The target is a HigB family toxin from a type II toxin-antitoxin system of Betaproteobacteria. Its site combines largely hydrophobic strands with neighboring helices and loops that carry several charged side chains.

Target sequence: MRLIGRDKLKHPSPEALAWLTKWTAEVLVAQWKGPDDVFLQFPKAKVSQTGNFLFMVEDQQLELSLIVAFPQGIVLVNDLREILKNGS

Starting antibody Fv: VH: QVQLVQSGAEVKKPGASVKLSCKASGFTDDIYIISWVRQAPGQGLEWMGEILPVIGKANYAQKFQGRVTITADTSTSTAYMELSSLRSEDTAVYYCARRPEDDSDSDLFDDVVVFDSWGQGTLVTVSS VL: DIQMTQSPSSLSASVGDKVTITCHASQGIGGAVAWYQQKPGKAPKPLIYAASKLQSGVPSRFSGGGSGADYTLTISSLQPEDFATYYCQQSYESPYTFGQGTKVEIK

Backbone model:
């Protein structure tokens, strides 16, 4: 897959950086033809109501959101955001 | 050679809309982003929004949200920007510019965001 | 939005002078800065990207530096063709805002 929108990966911790580096390497060599290929490779991935793919970074404090264009072989980083465990 | 050719100058009345075109040629990669940047007379540069034509994904500066629409026609390699509800302060030169999406960079998180090719600009004049 | 503040707003210099233009971001931007040159009636031309990387075809007298929120464009020996307006732009987060510009004039 071609991975674009990496400018949105602007705040990795050292643990998140290690995870994202490995994740990026796997995506760059992947050949996803549909959603099932994503789930086969990343069984914990989820899909939002808008069709975005959601990945929890190792410590579950960061959520990686993707738009995947399967016909074009493109992965666009949509957002990388902190998930507040203790927020109310 | 990369070229961005924009549509001609426009004169509009307040409350009208304008739709500008930006035709791309000489690109070797299907993956690029077209941004729209305007410059009022004697003023600086203002980023309005962008589109990734291959998937049709557009993003807008919040200042223009609701008034600007950016679209692309991949069959003609042409991007469009439409600005509605025009005011006199929208008088400006409107540029389209390319930023490449190069995924061959050795630095995984170093984002190469630079507008490396610019159209010639289109003057839009809004006057009563 | 990230605000980019350039200094000075204008300057007068002679051919051969060293010129330094600064750009201050309202927050740290991790080196996500580009610099452009614009002459009257023309589109901006890229000079520097990623704070310090020279765009292809740009003379080596142009250089960029800085980190965090503070960045510089340096022209080591000003040439007649370098009299123009210069803009910084942050690429850390959308909207990709520009500085207000620095006009470099002949003394």

All structures and outcomes here are computed predictions, with no binding measurements behind them. Antibody residues are marked HC (heavy chain) or LC (light chain) and numbered sequentially along each chain; unmarked residues are the target's. Each round mutates the current lead, initially the starting design, and its mutations carry forward only if it scores above that lead.

## Round 1

Q: HC Ile31 packs against Arg2, Ile4 and Ile74, while HC Ile33 has no steady contact. What follows from HC isoleucine 31 to glutamate and isoleucine 33 to tryptophan?

A: The variant scores far above the start and becomes the current lead. HC Glu31 forms a salt bridge with Arg2, as HC Asp29 and HC Asp103 lose theirs, and HC Trp33 reaches Leu76. Charge pairing, added hydrophobic cover or both may be responsible.

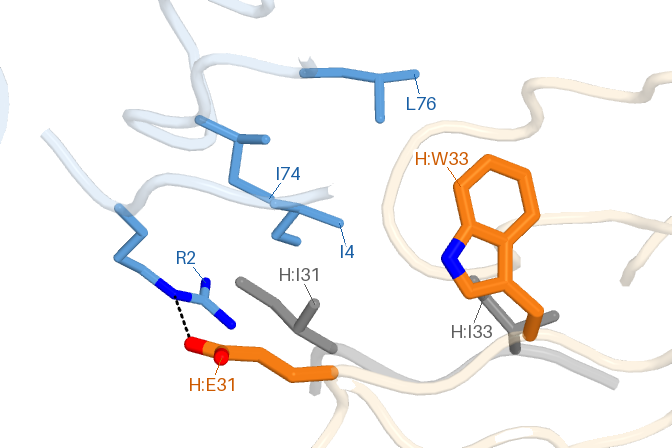
HC isoleucine 31 to glutamate and isoleucine 33 to tryptophan, old side chains gray and new orange, with target Arg2, Ile4, Ile74 and Leu76 blue. The close-ups each come from a single predicted structure, whose polar contacts are dashed; the discussion ignores those that don't recur across predictions.

## Round 2

Q: HC Leu52 rests on Ile4 and Leu76, HC Arg99 grazes Asp7, and HC Leu108 meets Thr21 and Thr24. How do HC leucine 52 to valine, arginine 99 to tyrosine and leucine 108 to isoleucine fare?

A: They score far below the current lead. No reliable pose emerges, so contacts cannot explain why, though valine may be too short to cover the strands.

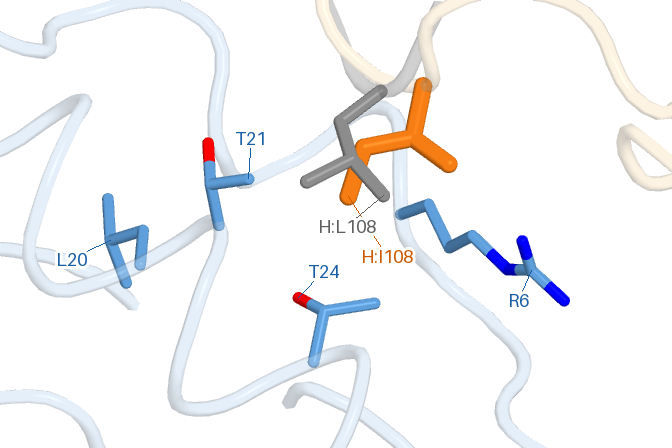
HC leucine 108 to isoleucine, with Arg6, Leu20, Thr21 and Thr24.

## Round 3

Q: HC Asp105 brushes Arg6, HC Val113 lies against Asp7, and LC Ser91 grazes Lys10. What about HC aspartate 105 to tyrosine, HC valine 113 to threonine and LC serine 91 to alanine?

A: The result is about level, and the current lead stays. HC Tyr105 hydrogen-bonds to Arg6 and packs against it and Leu28, while the other two positions lose contact. Gains and losses may cancel.

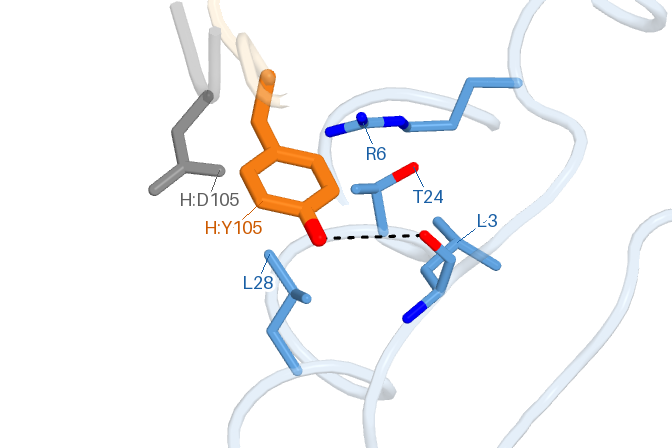
HC aspartate 105 to tyrosine, with Arg6 and Leu28.

## Round 4

Q: HC Asp30 salt-bridges Arg2, and HC Leu52 covers Ile4 and Leu76. What comes of HC aspartate 30 to leucine and leucine 52 to lysine?

A: This pair scores far below the current lead and cannot be placed confidently. Removing a salt bridge and putting charge on a hydrophobic patch are both plausible costs.

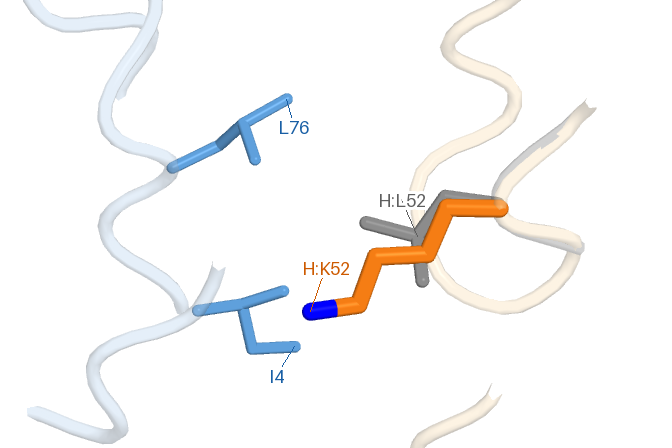
HC leucine 52 to lysine, laid onto the earlier design's pose beside Ile4 and Leu76.

## Round 5

Q: HC Leu52 covers the same patch, HC Asp111 sits near like-charged Asp7, and LC Tyr92 packs against Lys10 with a backbone hydrogen bond. How do HC leucine 52 to arginine, HC aspartate 111 to alanine and LC tyrosine 92 to arginine compare?

A: They score far below the current lead, with no dependable pose. Arginines facing a hydrophobic patch and a lysine may outweigh any relief of acidic repulsion.

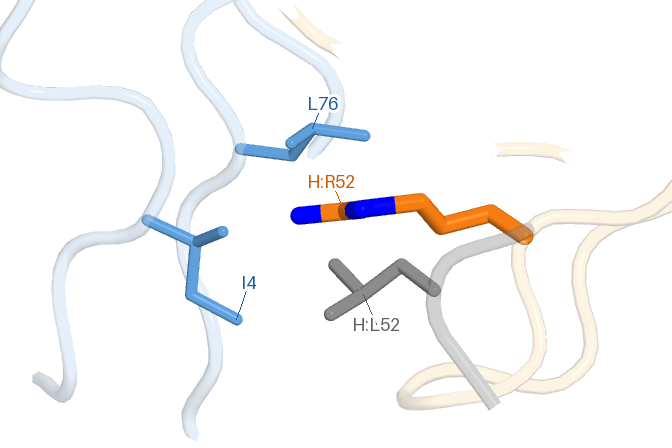
HC leucine 52 to arginine, with Ile4 and Leu76.

## Round 6

Q: HC Ser104 skims Arg6; HC Asp107 and LC Ala32 lack steady contacts. What happens with HC serine 104 to aspartate, HC aspartate 107 to arginine and LC alanine 32 to tyrosine?

A: Scoring above the current lead, this variant replaces it. LC Tyr32 packs against Lys10, while both new HC residues only brush Arg6. HC Leu108, HC Phe109 and HC Asp110 gain packing, and HC Asp111 no longer crowds Asp7, so the benefit may be partly indirect.

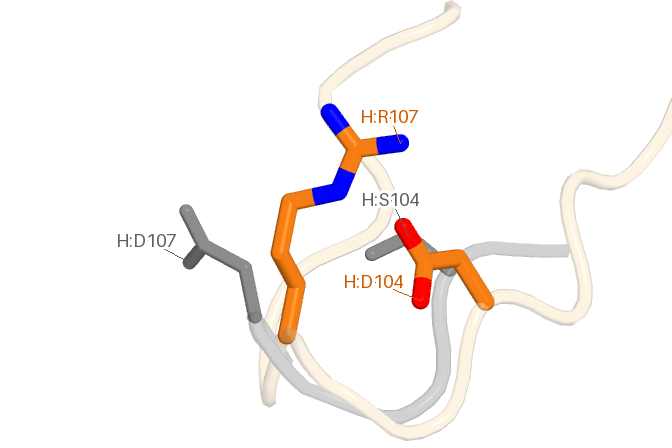
HC serine 104 to aspartate and aspartate 107 to arginine, with no target residue close enough to draw.

## Round 7

Q: HC Asp30 pairs with Arg2, HC Leu108 now meets Leu17 and Leu20, and HC Phe109 covers Leu9, Lys10 and Pro12. What do HC aspartate 30 to tryptophan, leucine 108 to tryptophan and phenylalanine 109 to isoleucine bring?

A: The design scores far below the current lead, and its pose is uncertain. Tryptophan's bulk or the missing salt bridge could be responsible.

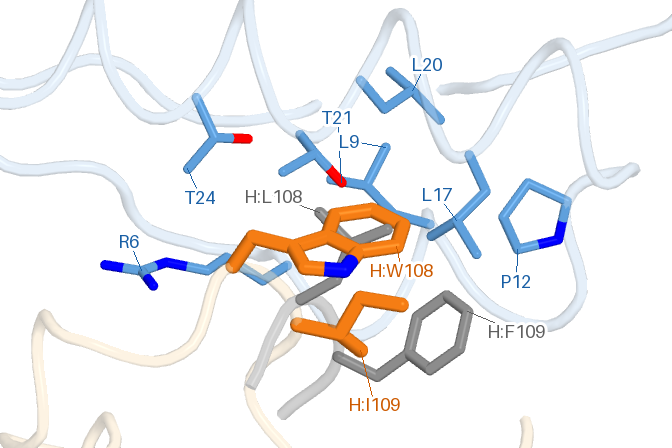
HC leucine 108 to tryptophan and phenylalanine 109 to isoleucine, with Leu9, Pro12, Leu17 and Leu20.

## Round 8

Q: HC Val54 touches Ile74, HC Ile55 spans Ala69, Ile74 and Leu76, and HC Phe109 covers Leu9, Lys10 and Pro12. What about HC valine 54 to isoleucine, isoleucine 55 to arginine and phenylalanine 109 to isoleucine?

A: Together they score far below the current lead. Without a trustworthy pose, one can only suspect that arginine suits the nonpolar strands poorly.

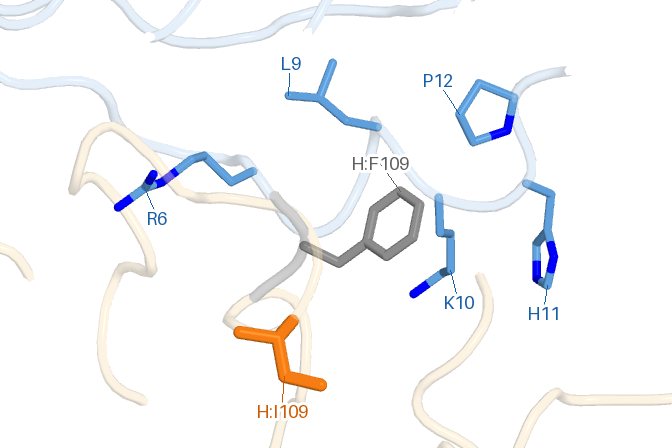
HC phenylalanine 109 to isoleucine, laid onto the earlier design's pose near Leu9, Lys10 and Pro12.

## Round 9

Q: HC Val54 contacts Ile74, HC Leu108 meets Leu17 and Leu20, and HC Asp110 lies against Arg6 and Asp7. How do HC valine 54 to leucine, leucine 108 to isoleucine and aspartate 110 to proline fare?

A: They score below the current lead. HC Ile108 trades Leu17 for Thr21, while the others keep their partners. Reduced hydrophobic contact or proline's rigidity may matter.

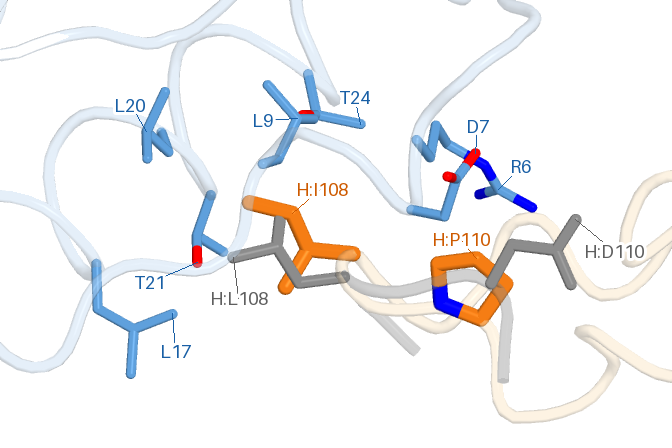
HC leucine 108 to isoleucine and aspartate 110 to proline, with Arg6, Asp7, Leu17, Leu20 and Thr21.

## Round 10

Q: HC Glu31 pairs with Arg2, HC Trp33 rests on Leu76, and HC Asp104 grazes Arg6. What follows HC glutamate 31 to isoleucine, tryptophan 33 to tyrosine and aspartate 104 to asparagine?

A: The variant scores below the current lead. HC Ile31 regains its original packing, HC Asp103 pairs with Arg2, and HC Asn104 makes a backbone hydrogen bond with Arg6. However, HC Tyr33 hardly reaches Leu76, and HC Leu52, HC Ile55 and HC Lys57 lose it, suggesting that covering Leu76 matters.

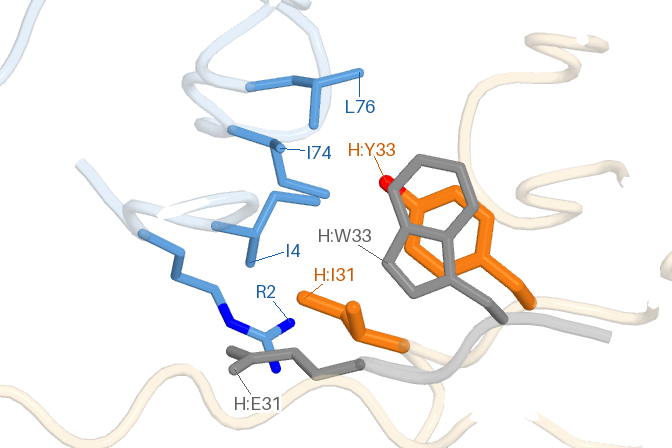
HC glutamate 31 to isoleucine and tryptophan 33 to tyrosine, with Arg2, Ile4, Ile74 and Leu76.

## Round 11

Q: HC Asp29 lacks steady contact, HC Arg99 skims Asp7, and LC Tyr32 lies against Lys10. What results from HC aspartate 29 to phenylalanine, HC arginine 99 to lysine and LC tyrosine 32 to aspartate?

A: This set scores far below the current lead. Lost aromatic packing on Lys10 may contribute, but no reliable pose shows the cause.

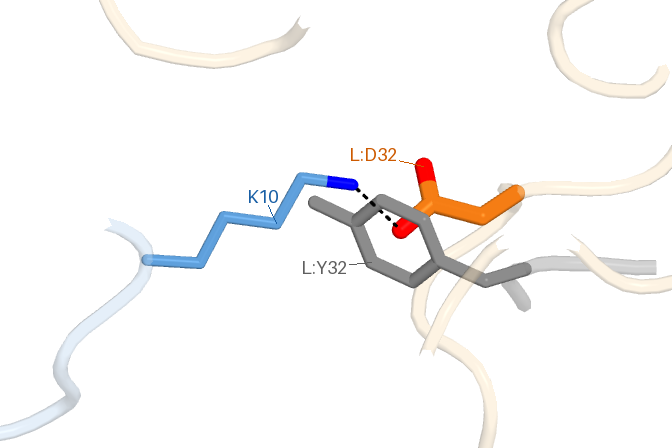
LC tyrosine 32 to aspartate, with Lys10.

## Round 12

Q: HC Asn59 brushes Lys8, and LC Tyr92 packs against Lys10 and His11. How do HC asparagine 59 to arginine and LC tyrosine 92 to arginine compare?

A: The pair scores below the current lead. HC Arg59 hydrogen-bonds to the Val77 backbone but sits near Lys8, while LC Arg92 only grazes Asp7 and Lys10. Charge repulsion and lost packing are likely costs.

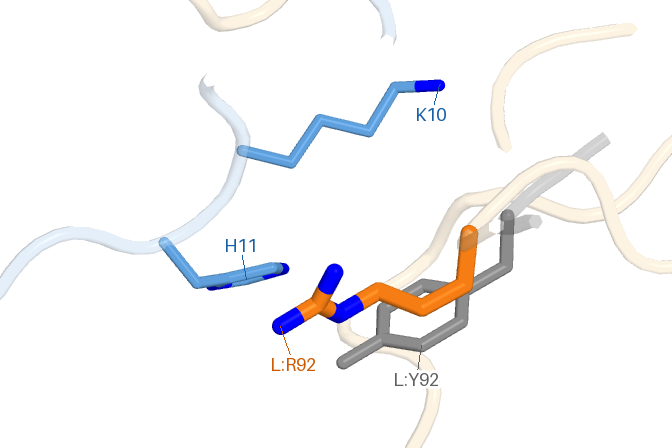
LC tyrosine 92 to arginine, with Lys10 and His11.

## Round 13

Q: HC Leu108 meets Leu17 and Leu20, while HC Phe109 and LC Tyr92 share Lys10. What about HC leucine 108 to tyrosine, HC phenylalanine 109 to leucine and LC tyrosine 92 to isoleucine?

A: They score far below the current lead, leaving the pose unresolved. All remain largely hydrophobic, so shape may be the problem.

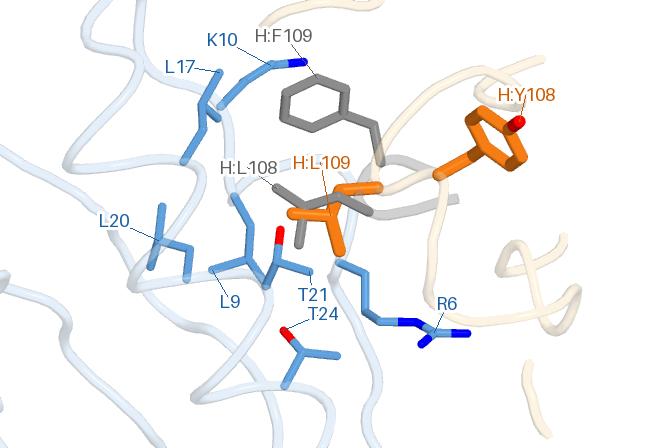
HC phenylalanine 109 to leucine and leucine 108 to tyrosine, with Leu9, Lys10, Leu17 and Leu20.

## Round 14

Q: HC Leu52 covers Ile4 and Leu76, and HC Phe109 and LC Tyr92 pack around Lys10. What comes of HC leucine 52 to glutamine, HC phenylalanine 109 to arginine and LC tyrosine 92 to glutamine?

A: The combination scores far below the current lead and yields no convincing pose. Polar side chains probably substitute poorly for the nonpolar packing.

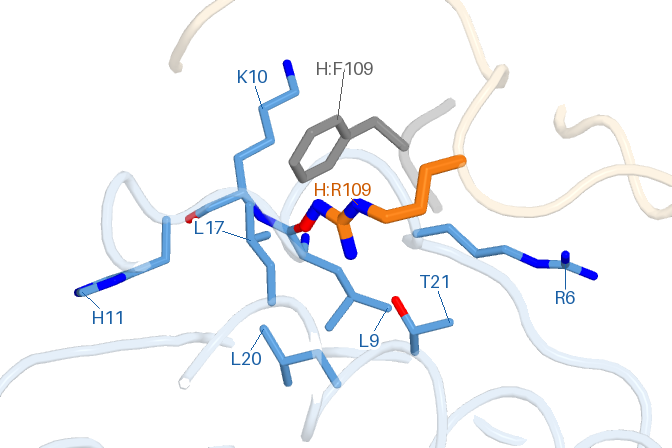
HC phenylalanine 109 to arginine, with Arg6, Leu9 and Lys10.

## Round 15

Q: HC Phe109 covers Leu9, Lys10 and Pro12, and LC Tyr32 also meets Lys10. How do HC phenylalanine 109 to valine and LC tyrosine 32 to aspartate fare?

A: They score below the current lead. LC Asp32 salt-bridges Lys10, but HC Val109 has no steady contact and HC Asp110 loses Arg6 and Asp7. The charge pair apparently cannot repay the lost packing.

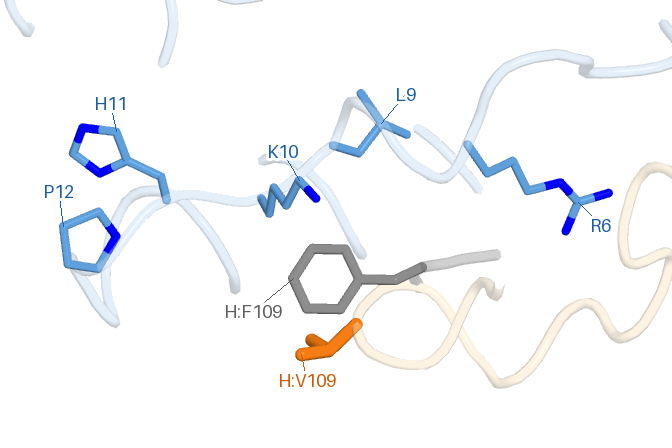
HC phenylalanine 109 to valine, with Leu9, Lys10 and Pro12.

## Round 16

Q: HC Asp104, LC Ser91 and LC Tyr96 lightly touch Arg6, Lys10 and Asp7, respectively. What follows HC aspartate 104 to tyrosine, LC serine 91 to leucine and LC tyrosine 96 to aspartate?

A: The design scores far below the current lead. Of the new residues, only LC Leu91 even grazes the target, at Asp7. HC Asp110 loses Arg6 and Asp7, hinting at a disturbed loop, though this hardly explains so large a drop.

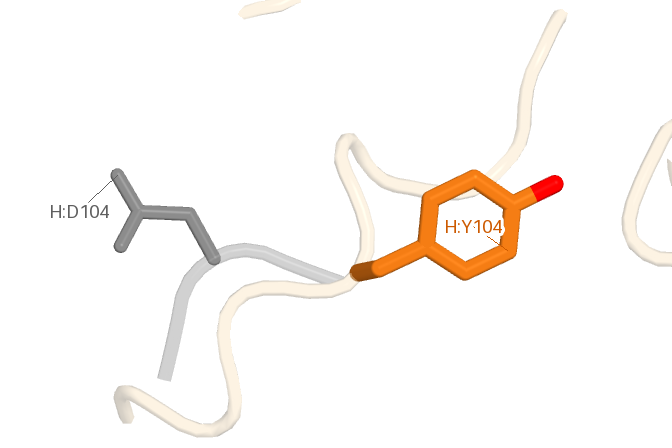
HC aspartate 104 to tyrosine, with the old binder laid onto the new pose and no target residue close enough to draw.

## Round 17

Q: HC Asp103 skims Arg6, LC Ser91 grazes Lys10, and LC Tyr96 brushes Asp7. What about HC aspartate 103 to glutamate, LC serine 91 to glutamine and LC tyrosine 96 to tryptophan?

A: These score below the current lead. LC Gln91 makes a backbone hydrogen bond with Lys10 and LC Trp96 packs against Asp7, but HC Glu103 and HC Asp110 lose contact. The larger LC residues may displace the HC loop.

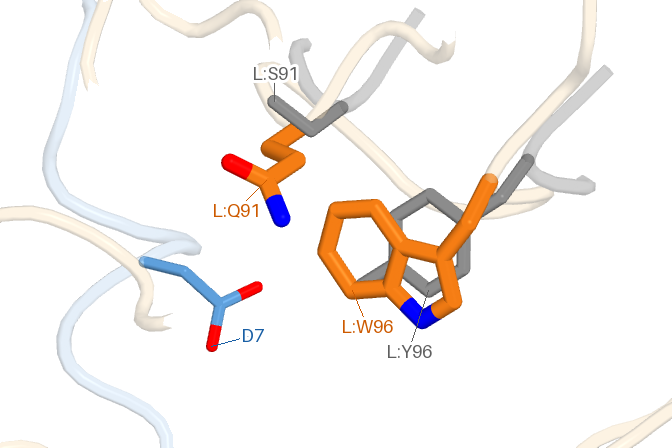
LC tyrosine 96 to tryptophan and serine 91 to glutamine, with Asp7.

## Round 18

Q: HC Phe109 covers Leu9, Lys10 and Pro12, HC Asp110 meets Arg6 and Asp7, and LC Gly30 lacks steady contact. What do HC phenylalanine 109 to valine, HC aspartate 110 to serine and LC glycine 30 to isoleucine bring?

A: The variant scores above the current lead and takes its place. HC Val109 holds Leu9 and Lys10, HC Ser110 keeps its position's packing and adds a backbone-to-backbone hydrogen bond with Arg6, and LC Ile30 covers Lys10 and His11. HC Leu108 also gains Arg6 and Leu9. The same valine lacked steady contact in round 15, so its fit probably depends on its neighbors.

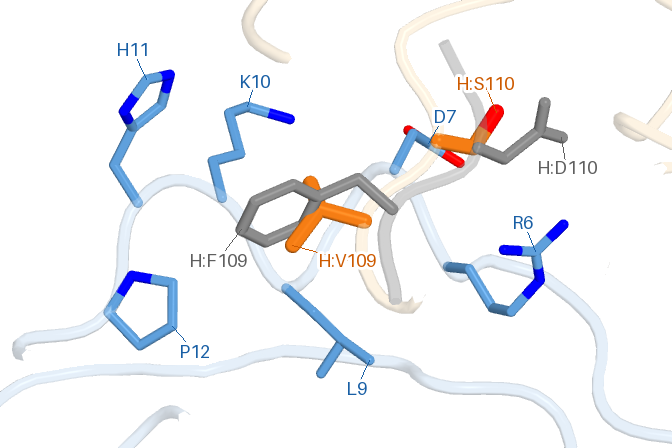
HC phenylalanine 109 to valine and aspartate 110 to serine, with Arg6, Asp7, Leu9 and Lys10.

## What the target wants

The round 18 design is the best overall, carrying the mutations of rounds 1, 6 and 18. It scores far above the start and has a confidently predicted interface.

Final sequence: VH: QVQLVQSGAEVKKPGASVKLSCKASGFTDDEYWISWVRQAPGQGLEWMGEILPVIGKANYAQKFQGRVTITADTSTSTAYMELSSLRSEDTAVYYCARRPEDDDDSRLVSDVVVFDSWGQGTLVTVSS VL: DIQMTQSPSSLSASVGDKVTITCHASQGIIGYVAWYQQKPGKAPKPLIYAASKLQSGVPSRFSGGGSGADYTLTISSLQPEDFATYYCQQSYESPYTFGQGTKVEIK

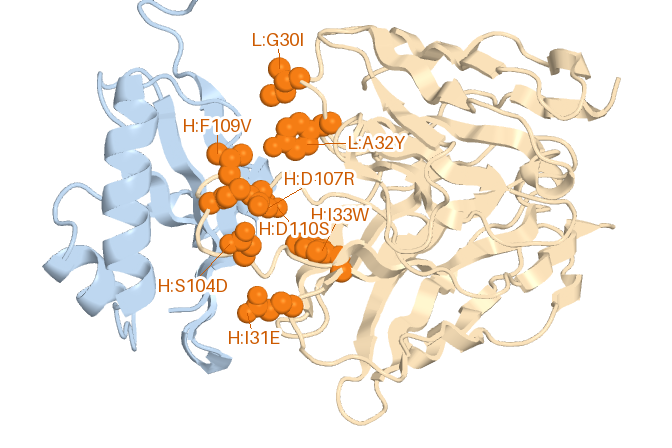
The final complex, target pale blue and binder pale orange, with side chains that differ from the start as orange spheres.

Mutations always came in groups, so single-position preferences are inferences. On the strands, the predictions favor acidic HC Asp30 and HC Glu31 beside Arg2, and hydrophobic cover of Ile4, Ile74 and Leu76 by HC Trp33, HC Leu52, HC Val54 and HC Ile55.

Along the helices and loops, they favor HC Leu108 against Leu9, Leu17 and Leu20, a nonpolar HC 109, and a small HC 110 in a loop that makes backbone hydrogen bonds with Arg6. Around Lys10, they favor aliphatic or aromatic packing from LC Ile30, LC Tyr32 and LC Tyr92.

They argue against replacing HC Leu52, HC Leu108 or LC Tyr92, adding positive charge over the hydrophobic strands or near the lysines, and trading packing at Lys10 for a salt bridge.